# Mutating an antibody Fv against an HTH lysR-type domain-containing protein

The target is a bacterial HTH lysR-type domain-containing protein: MDIPFTLRQIQYFQAAASAGSIAAAAKHMNITPTALALALDELEKQLGLTLILRRKGRGVVLTSDGQRILEKSEDLIGSS

The starting Fv, numbered sequentially along each chain: VH: EVQLQQSGAELVKPGASVKLSCTASGFTFTNSRVHWVKQRPEQGLEWIGRISLSRGTTKYDPKFQGKATITADTSSNSAYLQLSSLTSEDTAVYYCSRRNYNDILDYWGQGTLVTVSA VL: DIQMTQSPSSLSASLGGKVTITCKASQDISIFLAWYQHKPGKGPRLLIHYATYLAPGIPSRFSGSGSGRDYSFSISNLEPEDIATYYCLQSYTLPTFGGGTKLEIK

The predicted pose of the binder on its target:
């Protein structure tokens, strides 16, 4: 079944939300911070939503849409 | 073959309760959600609620809170919709559907007609 | 609660023709929109999910488009089996259906 985003993009988003920062999530996922940020940008593009806000000195903060997608992501990942 | 088989038509009196069943074959509900949908005669489709077997949780449209109770039994691979304090407004066809891992209602039962008549 | 305004409520068209049905959401629902076909005595049939993606086994004469709040669904090369009622469903929040469109073939 064709869908507009990848499982990996969702996993990277979950990692960023959990860790509270791009750098910490990237370390956990064993990729560069740039690679993780690009994957999140692509996910946001595919959904047409802003999911995260990056705040200088405060890391990652979820938007209301980000909280919605995080909640839905358990169903998207947990079935694979 | 994936199928959702629903229980047979019900003719019930006002004030009574009824319990409808939805049994899966060709898959298990463990990694799925079961949703229930109502359609009154000559009316559109109306979402009632769902149960998540993996989380053991339910969620309802507020207008069905107190009217509908959704349960499941993993050993029989079945989900149930109980409707209480029946009135003529509850006369409808009730459908079950599975929500797959892509968050899509992809398979539907054939529907169960409930008729509430004095 | 998100309301889905589906238009038209009914339409009539000729075999081999094309019809277009629309749904407008009361708020942005991203891509979380599906289209269903419903015939009497049967359960709804999934046609399109995530606004534009054909479900398995659905012919390419069915198509969907849109994003945000505005979504369209079309059937080209209308066939007799396309006589049905069609519904959109948003699932960004608690699922809500559009009011339905009854399609007749004259």
């Amino acid at each position: 079944m064709d869908i507009p985003f990848t499982l990996r993009q969702i996993q990277y988003f979950q990692a960023a939300a959990s860790a509270g920062s791009i750098a910490a999530a990237a370390k956990h996922m064993n990729i560069t911070p740039t690679a993780l940020a690009l994957a999140l940008d692509e996910l946001e593009k595919q959904l047409g939503l802003t999911l995260i806000l990056r705040r200088k000195g405060r890391g990652v903060v979820l938007t209301s849409d980000g909280q919605r997608i995080l909640e839905k992501s358990e169903d998207l990942i947990g079935s694979s | 073959e994936v199928q959702l088989q629903q229980s047979g038509a019900e003719l019930v009196k006002p004030g009574a309760s009824v319990k409808l069943s939805c049994t899966a074959s060709g898959f298990t509900f463990t990694n799925s959600r079961v949703h229930w949908v109502k359609q009154r005669p000559e009316q559109g489709l109306e979402w009632i609620g769902r149960i998540s077997l993996s989380r053991g949780t339910t969620k309802y449209d507020p207008k069905f809170q107190g009217k509908a109770t959704i349960t499941a039994d993993t050993s029989s691979n079945s989900a149930y919709l109980q409707l209480s304090s029946l009135t003529s407004e509850d006369t409808a066809v009730y459908y079950c559907s599975r929500r797959n891992y892509n968050d899509i209602l992809d398979y539907w039962g054939q529907g169960t007609l409930v008729t509430v008549s004095a | 609660d998100i309301q889905m305004t589906q238009s038209p409520s009914s339409l009539s068209a000729s075999l081999g023709g094309k019809v277009t049905i629309t749904c407008k959401a009361s708020q942005d629902i991203s891509i979380f929109l599906a289209w269903y076909q419903h015939k009497p005595g049967k359960g709804p049939r999934l046609l399109i999910h995530y606004a534009t993606y054909l479900a398995p086994g659905i012919p390419s004469r069915f198509s969907g488009s849109g994003s945000g709040r505005d979504y369209s669904f079309s059937i080209s090369n209308l066939e007799p089996e396309d006589i049905a009622t069609y519904y959109c469903l948003q699932s960004y929040t608690l699922p809500t259906f559009g009011g339905g469109t009854k399609l007749e073939i004259k």

All structures and binding outcomes here are computed rather than measured, so read each as a prediction.

## Heavy N102Y and light Y92F

Problem: Do these mutations make the starting Fv a better or a worse binder?

Solution: A better binder, as predicted. In CDR-H3, tyrosine keeps asparagine's contacts with target M1 and I3 and also reaches L7. In CDR-L3, phenylalanine gives up a hydrogen bond to target D65 but still lies against L49 and R68. Added nonpolar contact may help, though neither mutation is isolated. This becomes the working design.

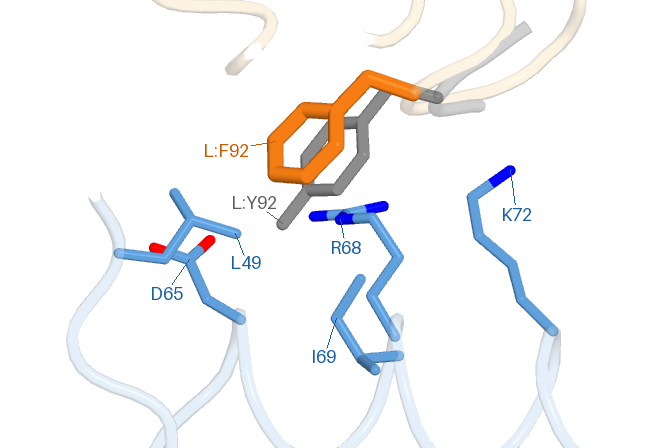
Light Y92F (old side chain gray, new orange) is shown with target L49, D65 and R68 (blue). In every panel, a dashed line is a polar contact in that particular model; some don't hold up in repeat predictions, and the text doesn't count them.

## Heavy T57S, heavy Y101Q and light Y53S

Problem: Can I order this design without worrying about losing binding?

Solution: No, predicted binding drops. Light Y53 covers target D2, I3 and P4, whereas serine reaches only D2. Heavy 57 makes no lasting contact either way, and heavy 101 only grazes the target. A new salt bridge from heavy R50 to target D75 apparently cannot compensate. The working design stands.

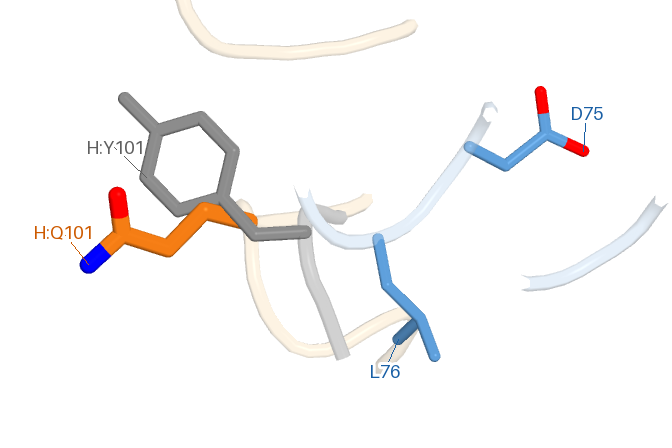
Heavy Y101Q is shown with target D75 and L76.

## Light Y53S

Problem: Does this mutation alone compromise recognition of the target?

Solution: Yes, modelled recognition suffers. Serine in CDR-L2 hydrogen-bonds to the backbone of target D2 but loses tyrosine's contacts with I3 and P4. A broad ring probably suits these nonpolar residues better. Tyrosine stays.

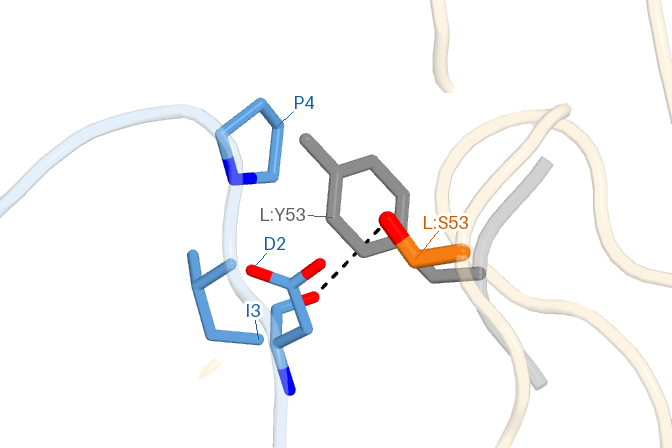
Light Y53S is shown with target D2, I3 and P4.

## Light Y50I

Problem: Would you call the result a stronger or weaker binder?

Solution: Far weaker, by prediction. Light Y50 rests against target I3, P4 and F5. The isoleucine variant cannot be reliably placed on the target, suggesting that a branched aliphatic group cannot replace this flat ring. The mutation is dropped.

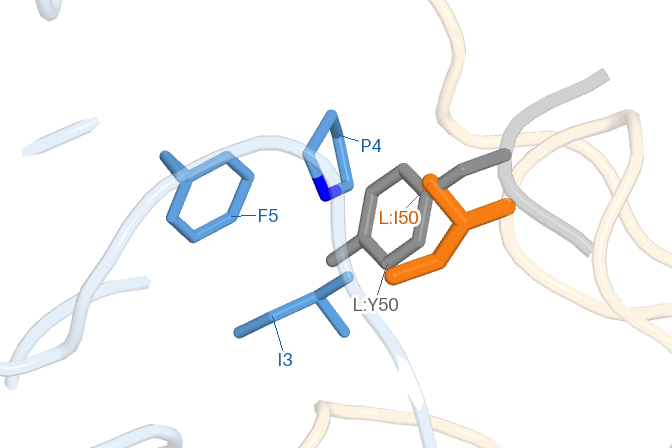
Light Y50I is shown with target I3, P4 and F5.

## Heavy Y102N, light F32R and light F92E

Problem: Could you assess whether this makes a better or a worse binder?

Solution: A far worse predicted binder, with no dependable pose. In the working design, heavy Y102 meets target M1, I3 and L7; light F32 meets target L47, I69 and K72; and light F92 meets target L49 and R68. Polar or charged replacements plausibly suit these largely hydrophobic surfaces poorly. None is kept.

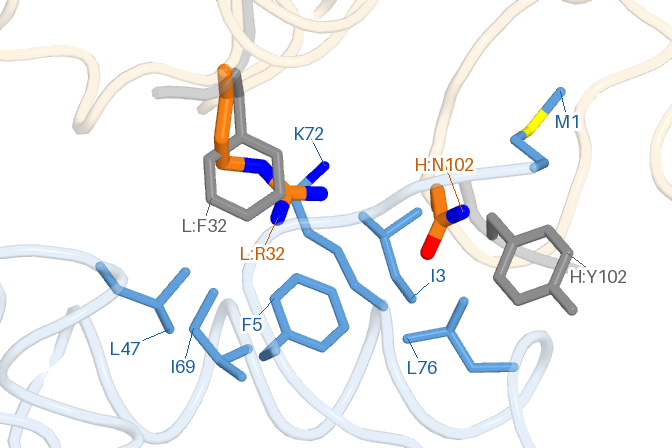
Heavy Y102N and light F32R are overlaid on the earlier pose, with target I3, L47 and K72.

## Heavy Y101Q and light Y53S

Problem: Can I order this pair without risking binding?

Solution: No, binding is expected to fall. Heavy Q101 only brushes target L76, while light S53 trades packing along target D2, I3 and P4 for a backbone hydrogen bond. Light Y53S hurts alone, so it could account for the loss. Both are set aside.

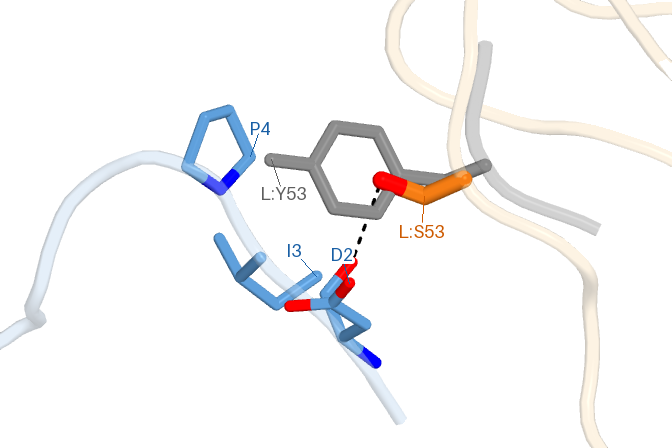
Light Y53S appears beside target D2, I3 and P4.

## Heavy R33M, heavy Y101Q and light P95N

Problem: Do these mutations compromise recognition?

Solution: No, predicted recognition improves. Methionine in CDR-H1 still touches target D75 but lacks arginine's salt bridge, and heavy R50 forms one instead. Heavy Q101 skims target L7, L76 and S79, while light 95 has no stable contact before or after. Thinning the positive charges around target D75 may help, but credit cannot be assigned. All three enter the working design.

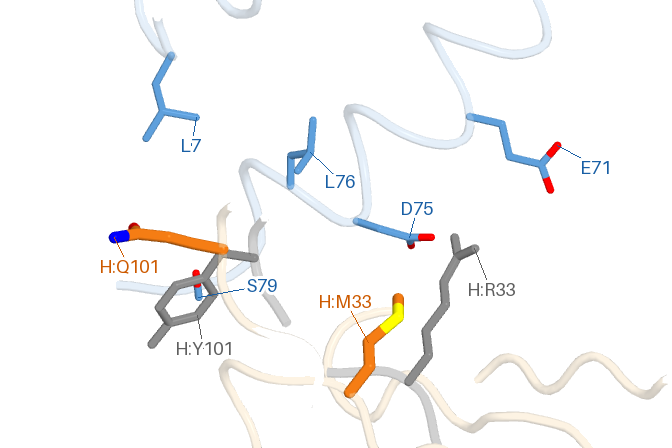
Heavy Y101Q and R33M are shown with target L7, D75, L76 and S79.

## Heavy N100K, heavy D103G and light S91P

Problem: Would this design bind more strongly or more weakly?

Solution: Far more weakly in the prediction, which finds no trustworthy pose. Heavy N100 only grazes target M1, but target K72 is held by a salt bridge from heavy D103 and a hydrogen bond from the light S91 backbone. Glycine removes the charge, and proline may distort that backbone. The working design stands.

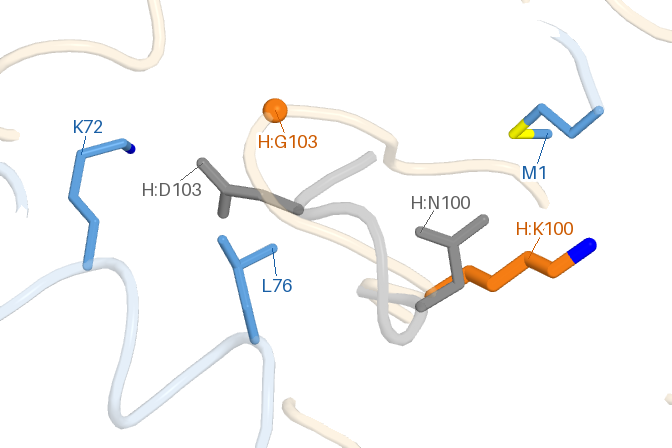
Heavy D103G and N100K are overlaid on the earlier pose, with target M1, K72 and L76.

## Heavy D103N and light S30P

Problem: Does this pair make a better or a worse binder?

Solution: A far worse one, as modelled. Neutral asparagine loses the salt bridge to target K72. Proline in CDR-L1 still touches target L49 but lacks serine's hydrogen bond to the L47 backbone, and light I31 also loses contact with target L47. Either mutation could be responsible, and neither is kept.

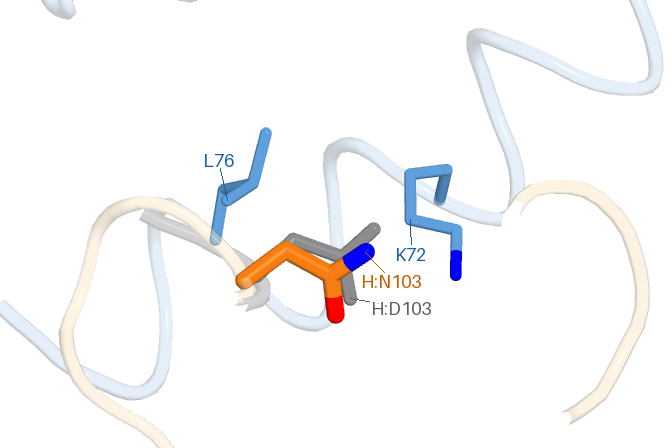
Heavy D103N is shown with target K72 and L76.

## Heavy R50Y, light S30M and light Y53L

Problem: Can I order these mutations and count on keeping binding?

Solution: No, predicted binding drops sharply. Heavy Y50 exchanges a salt bridge with target D75 for a hydrogen bond, and light L53 loses target P4. Light M30 reaches target D65, R68 and I69 but forfeits the bond to the L47 backbone, while light I31 and F32 also lose target L47. The new packing seems a poor substitute, and the design is discarded.

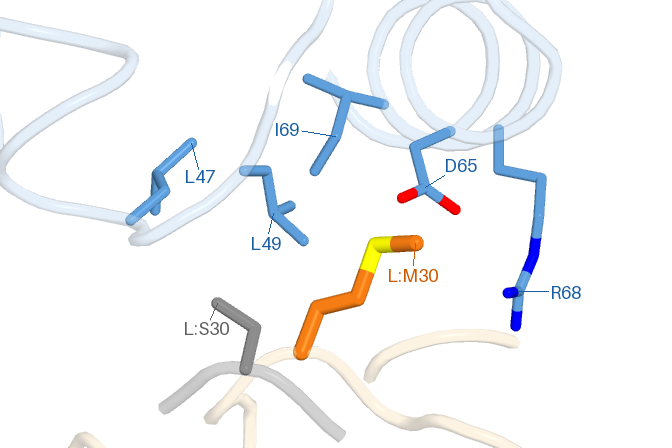
Light S30M is shown with target L47, L49, D65, R68 and I69.

## Heavy M33N and heavy N100D

Problem: Does this pair compromise recognition?

Solution: No, computed recognition is about the same. Asparagine replaces methionine's packing against target D75 with a hydrogen bond to its backbone, perhaps an even trade. Heavy D100 stays peripheral, skimming target M1 and L76. The working design is unchanged.

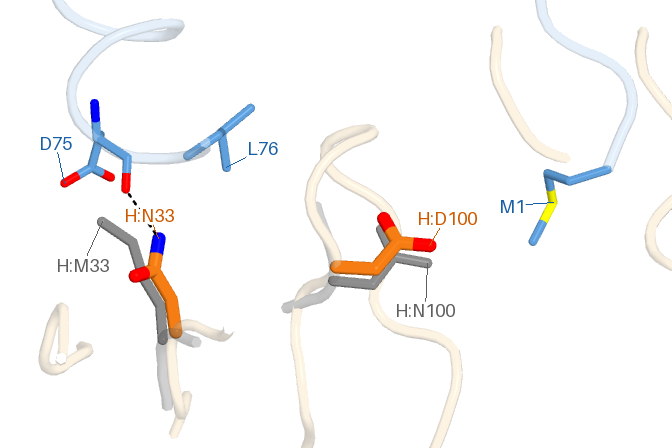
Heavy M33N and N100D are shown with target M1, D75 and L76.

## Heavy R99S

Problem: Would you call this variant a stronger or weaker binder?

Solution: Stronger, by prediction. Arginine in CDR-H3 forms a salt bridge with target D75 and hydrogen-bonds to its backbone, whereas serine makes no persistent contact. However, heavy K59 now pairs with target D75, heavy Q101 settles against target L7, and heavy D103 against target K72. Removing a bulky cation may let its neighbours fit better. This becomes the working design.

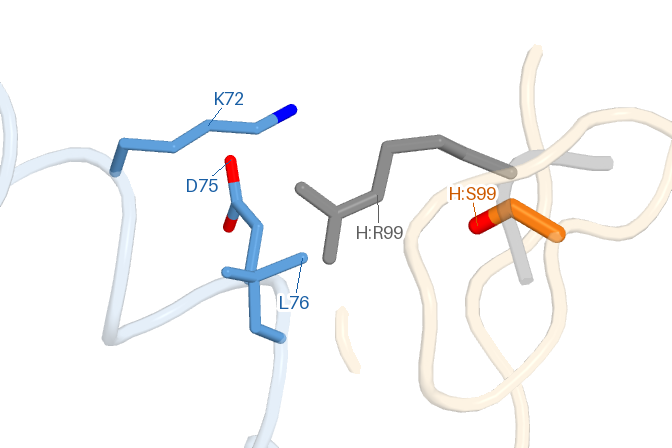
Heavy R99S is shown with target K72, D75 and L76.

## Light S30R, light Y53W and light T93F

Problem: Could you judge whether this gives a better or a worse binder?

Solution: A far worse predicted binder, lacking a reliable pose. Beforehand, light S30 bonds to the target L47 backbone, light Y53 covers target D2 through P4, and light T93 grazes target R68. The larger replacements may not fit, but contacts cannot show which is at fault. None is kept.

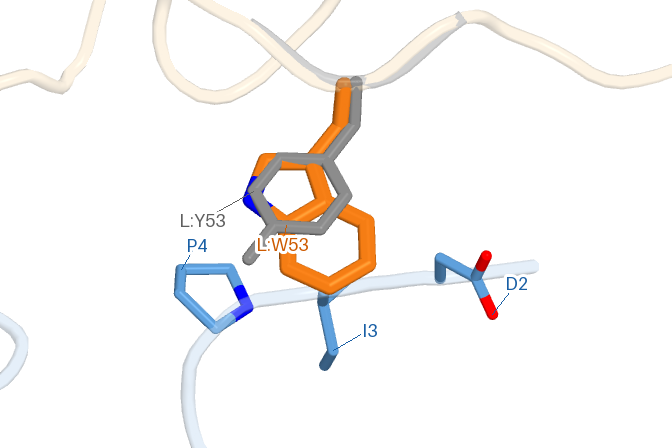
Light Y53W is overlaid on the earlier pose, with target D2, I3 and P4.

## Heavy R55Q, heavy D103G and light F32K

Problem: Can I order this design without fear of losing binding?

Solution: No, binding is expected to fall steeply, and no convincing pose emerges. In the working design, heavy R55 touches target E74, while heavy D103 and light F32 both meet target K72. Removing that lysine's acidic partner and placing another lysine beside it is probably unfavorable. The working design stands.

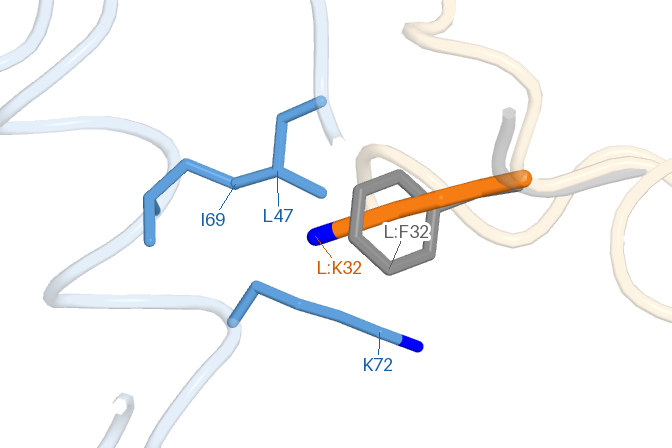
Light F32K is overlaid on the earlier pose, with target L47, I69 and K72.

## Heavy N31R

Problem: Does this mutation compromise recognition?

Solution: No, predicted recognition is essentially unaffected. Asparagine in CDR-H1 brushes target S79, while arginine lies against S80. Contact at the very end of the target chain may be worth little. The mutation is not adopted.

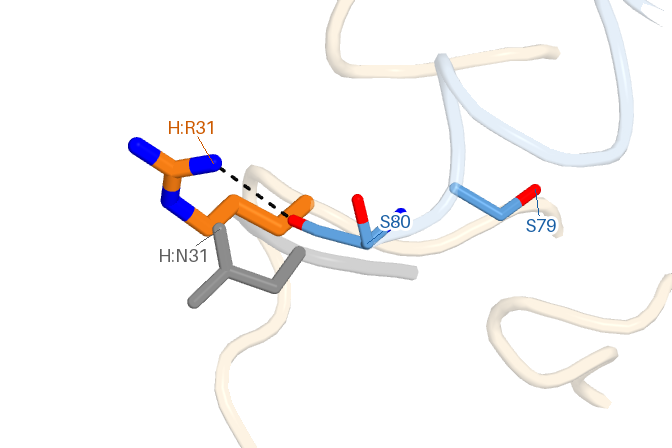
Heavy N31R is shown with target S79 and S80.

## Heavy Y102M, heavy D103E and light P56V

Problem: Would these mutations give a stronger or weaker binder?

Solution: Weaker, as modelled, and the pose shifts. Heavy 102 leaves target I3 and L7 for F5, I10, K72 and S73. Heavy E103 retains the salt bridge to target K72, and light V56 meets target M1 more fully than proline. Heavy R50 and K59 lose their salt bridges to target D75, which may outweigh the gains. None is kept.

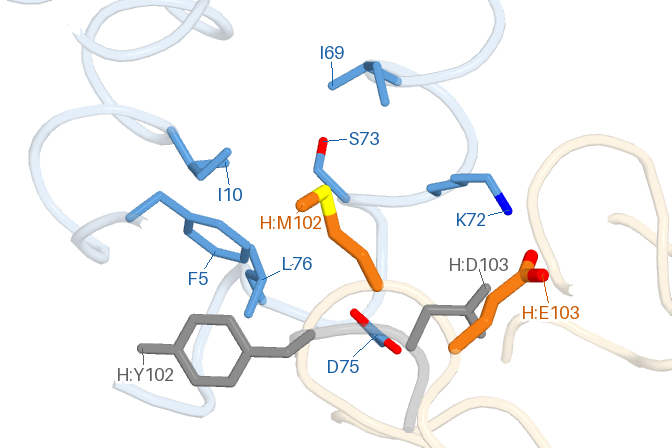
Heavy Y102M and D103E are shown with target F5, I10, K72 and D75, the old binder overlaid on the new pose.

## What this target wants

The best design carries heavy R33M, R99S, Y101Q and N102Y with light Y92F and P95N. Its interface is confidently modelled, and its predicted binding is far better than the starting Fv's.

Its sequence: VH: EVQLQQSGAELVKPGASVKLSCTASGFTFTNSMVHWVKQRPEQGLEWIGRISLSRGTTKYDPKFQGKATITADTSSNSAYLQLSSLTSEDTAVYYCSRSNQYDILDYWGQGTLVTVSA VL: DIQMTQSPSSLSASLGGKVTITCKASQDISIFLAWYQHKPGKGPRLLIHYATYLAPGIPSRFSGSGSGRDYSFSISNLEPEDIATYYCLQSFTLNTFGGGTKLEIK

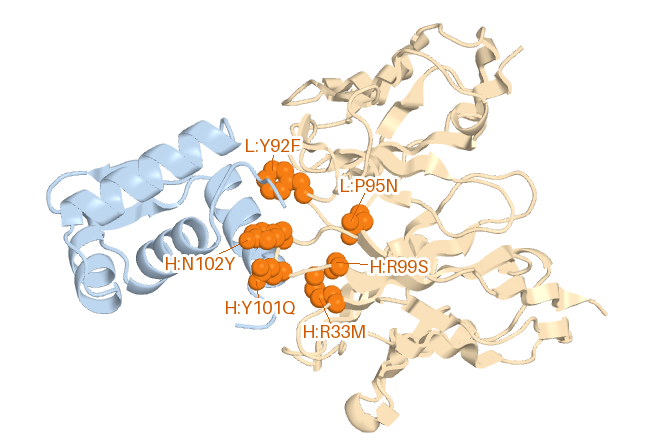
The final complex shows the target in pale blue, the binder in pale orange and mutated side chains as orange spheres.

The predictions favor aromatic rings against the target's N-terminal stretch: tyrosines at light 50 and 53, each supported by a single mutation, and probably at heavy 102. Combined mutations suggest keeping phenylalanines at light 32 and 92 against target L47, L49 and I69, and a small hydrogen-bonding serine at light 30.

Target K72 appears to want aspartate at heavy 103 and the backbone of light S91. Target D75 pairs with heavy R50 and K59, yet more positive charge is not necessarily better, since serine is favored over arginine at heavy 99.

The predictions argue against shrinking the CDR-L2 tyrosines and, less directly, against putting charges on the hydrophobic patch, neutralizing heavy 103 or enlarging light 30.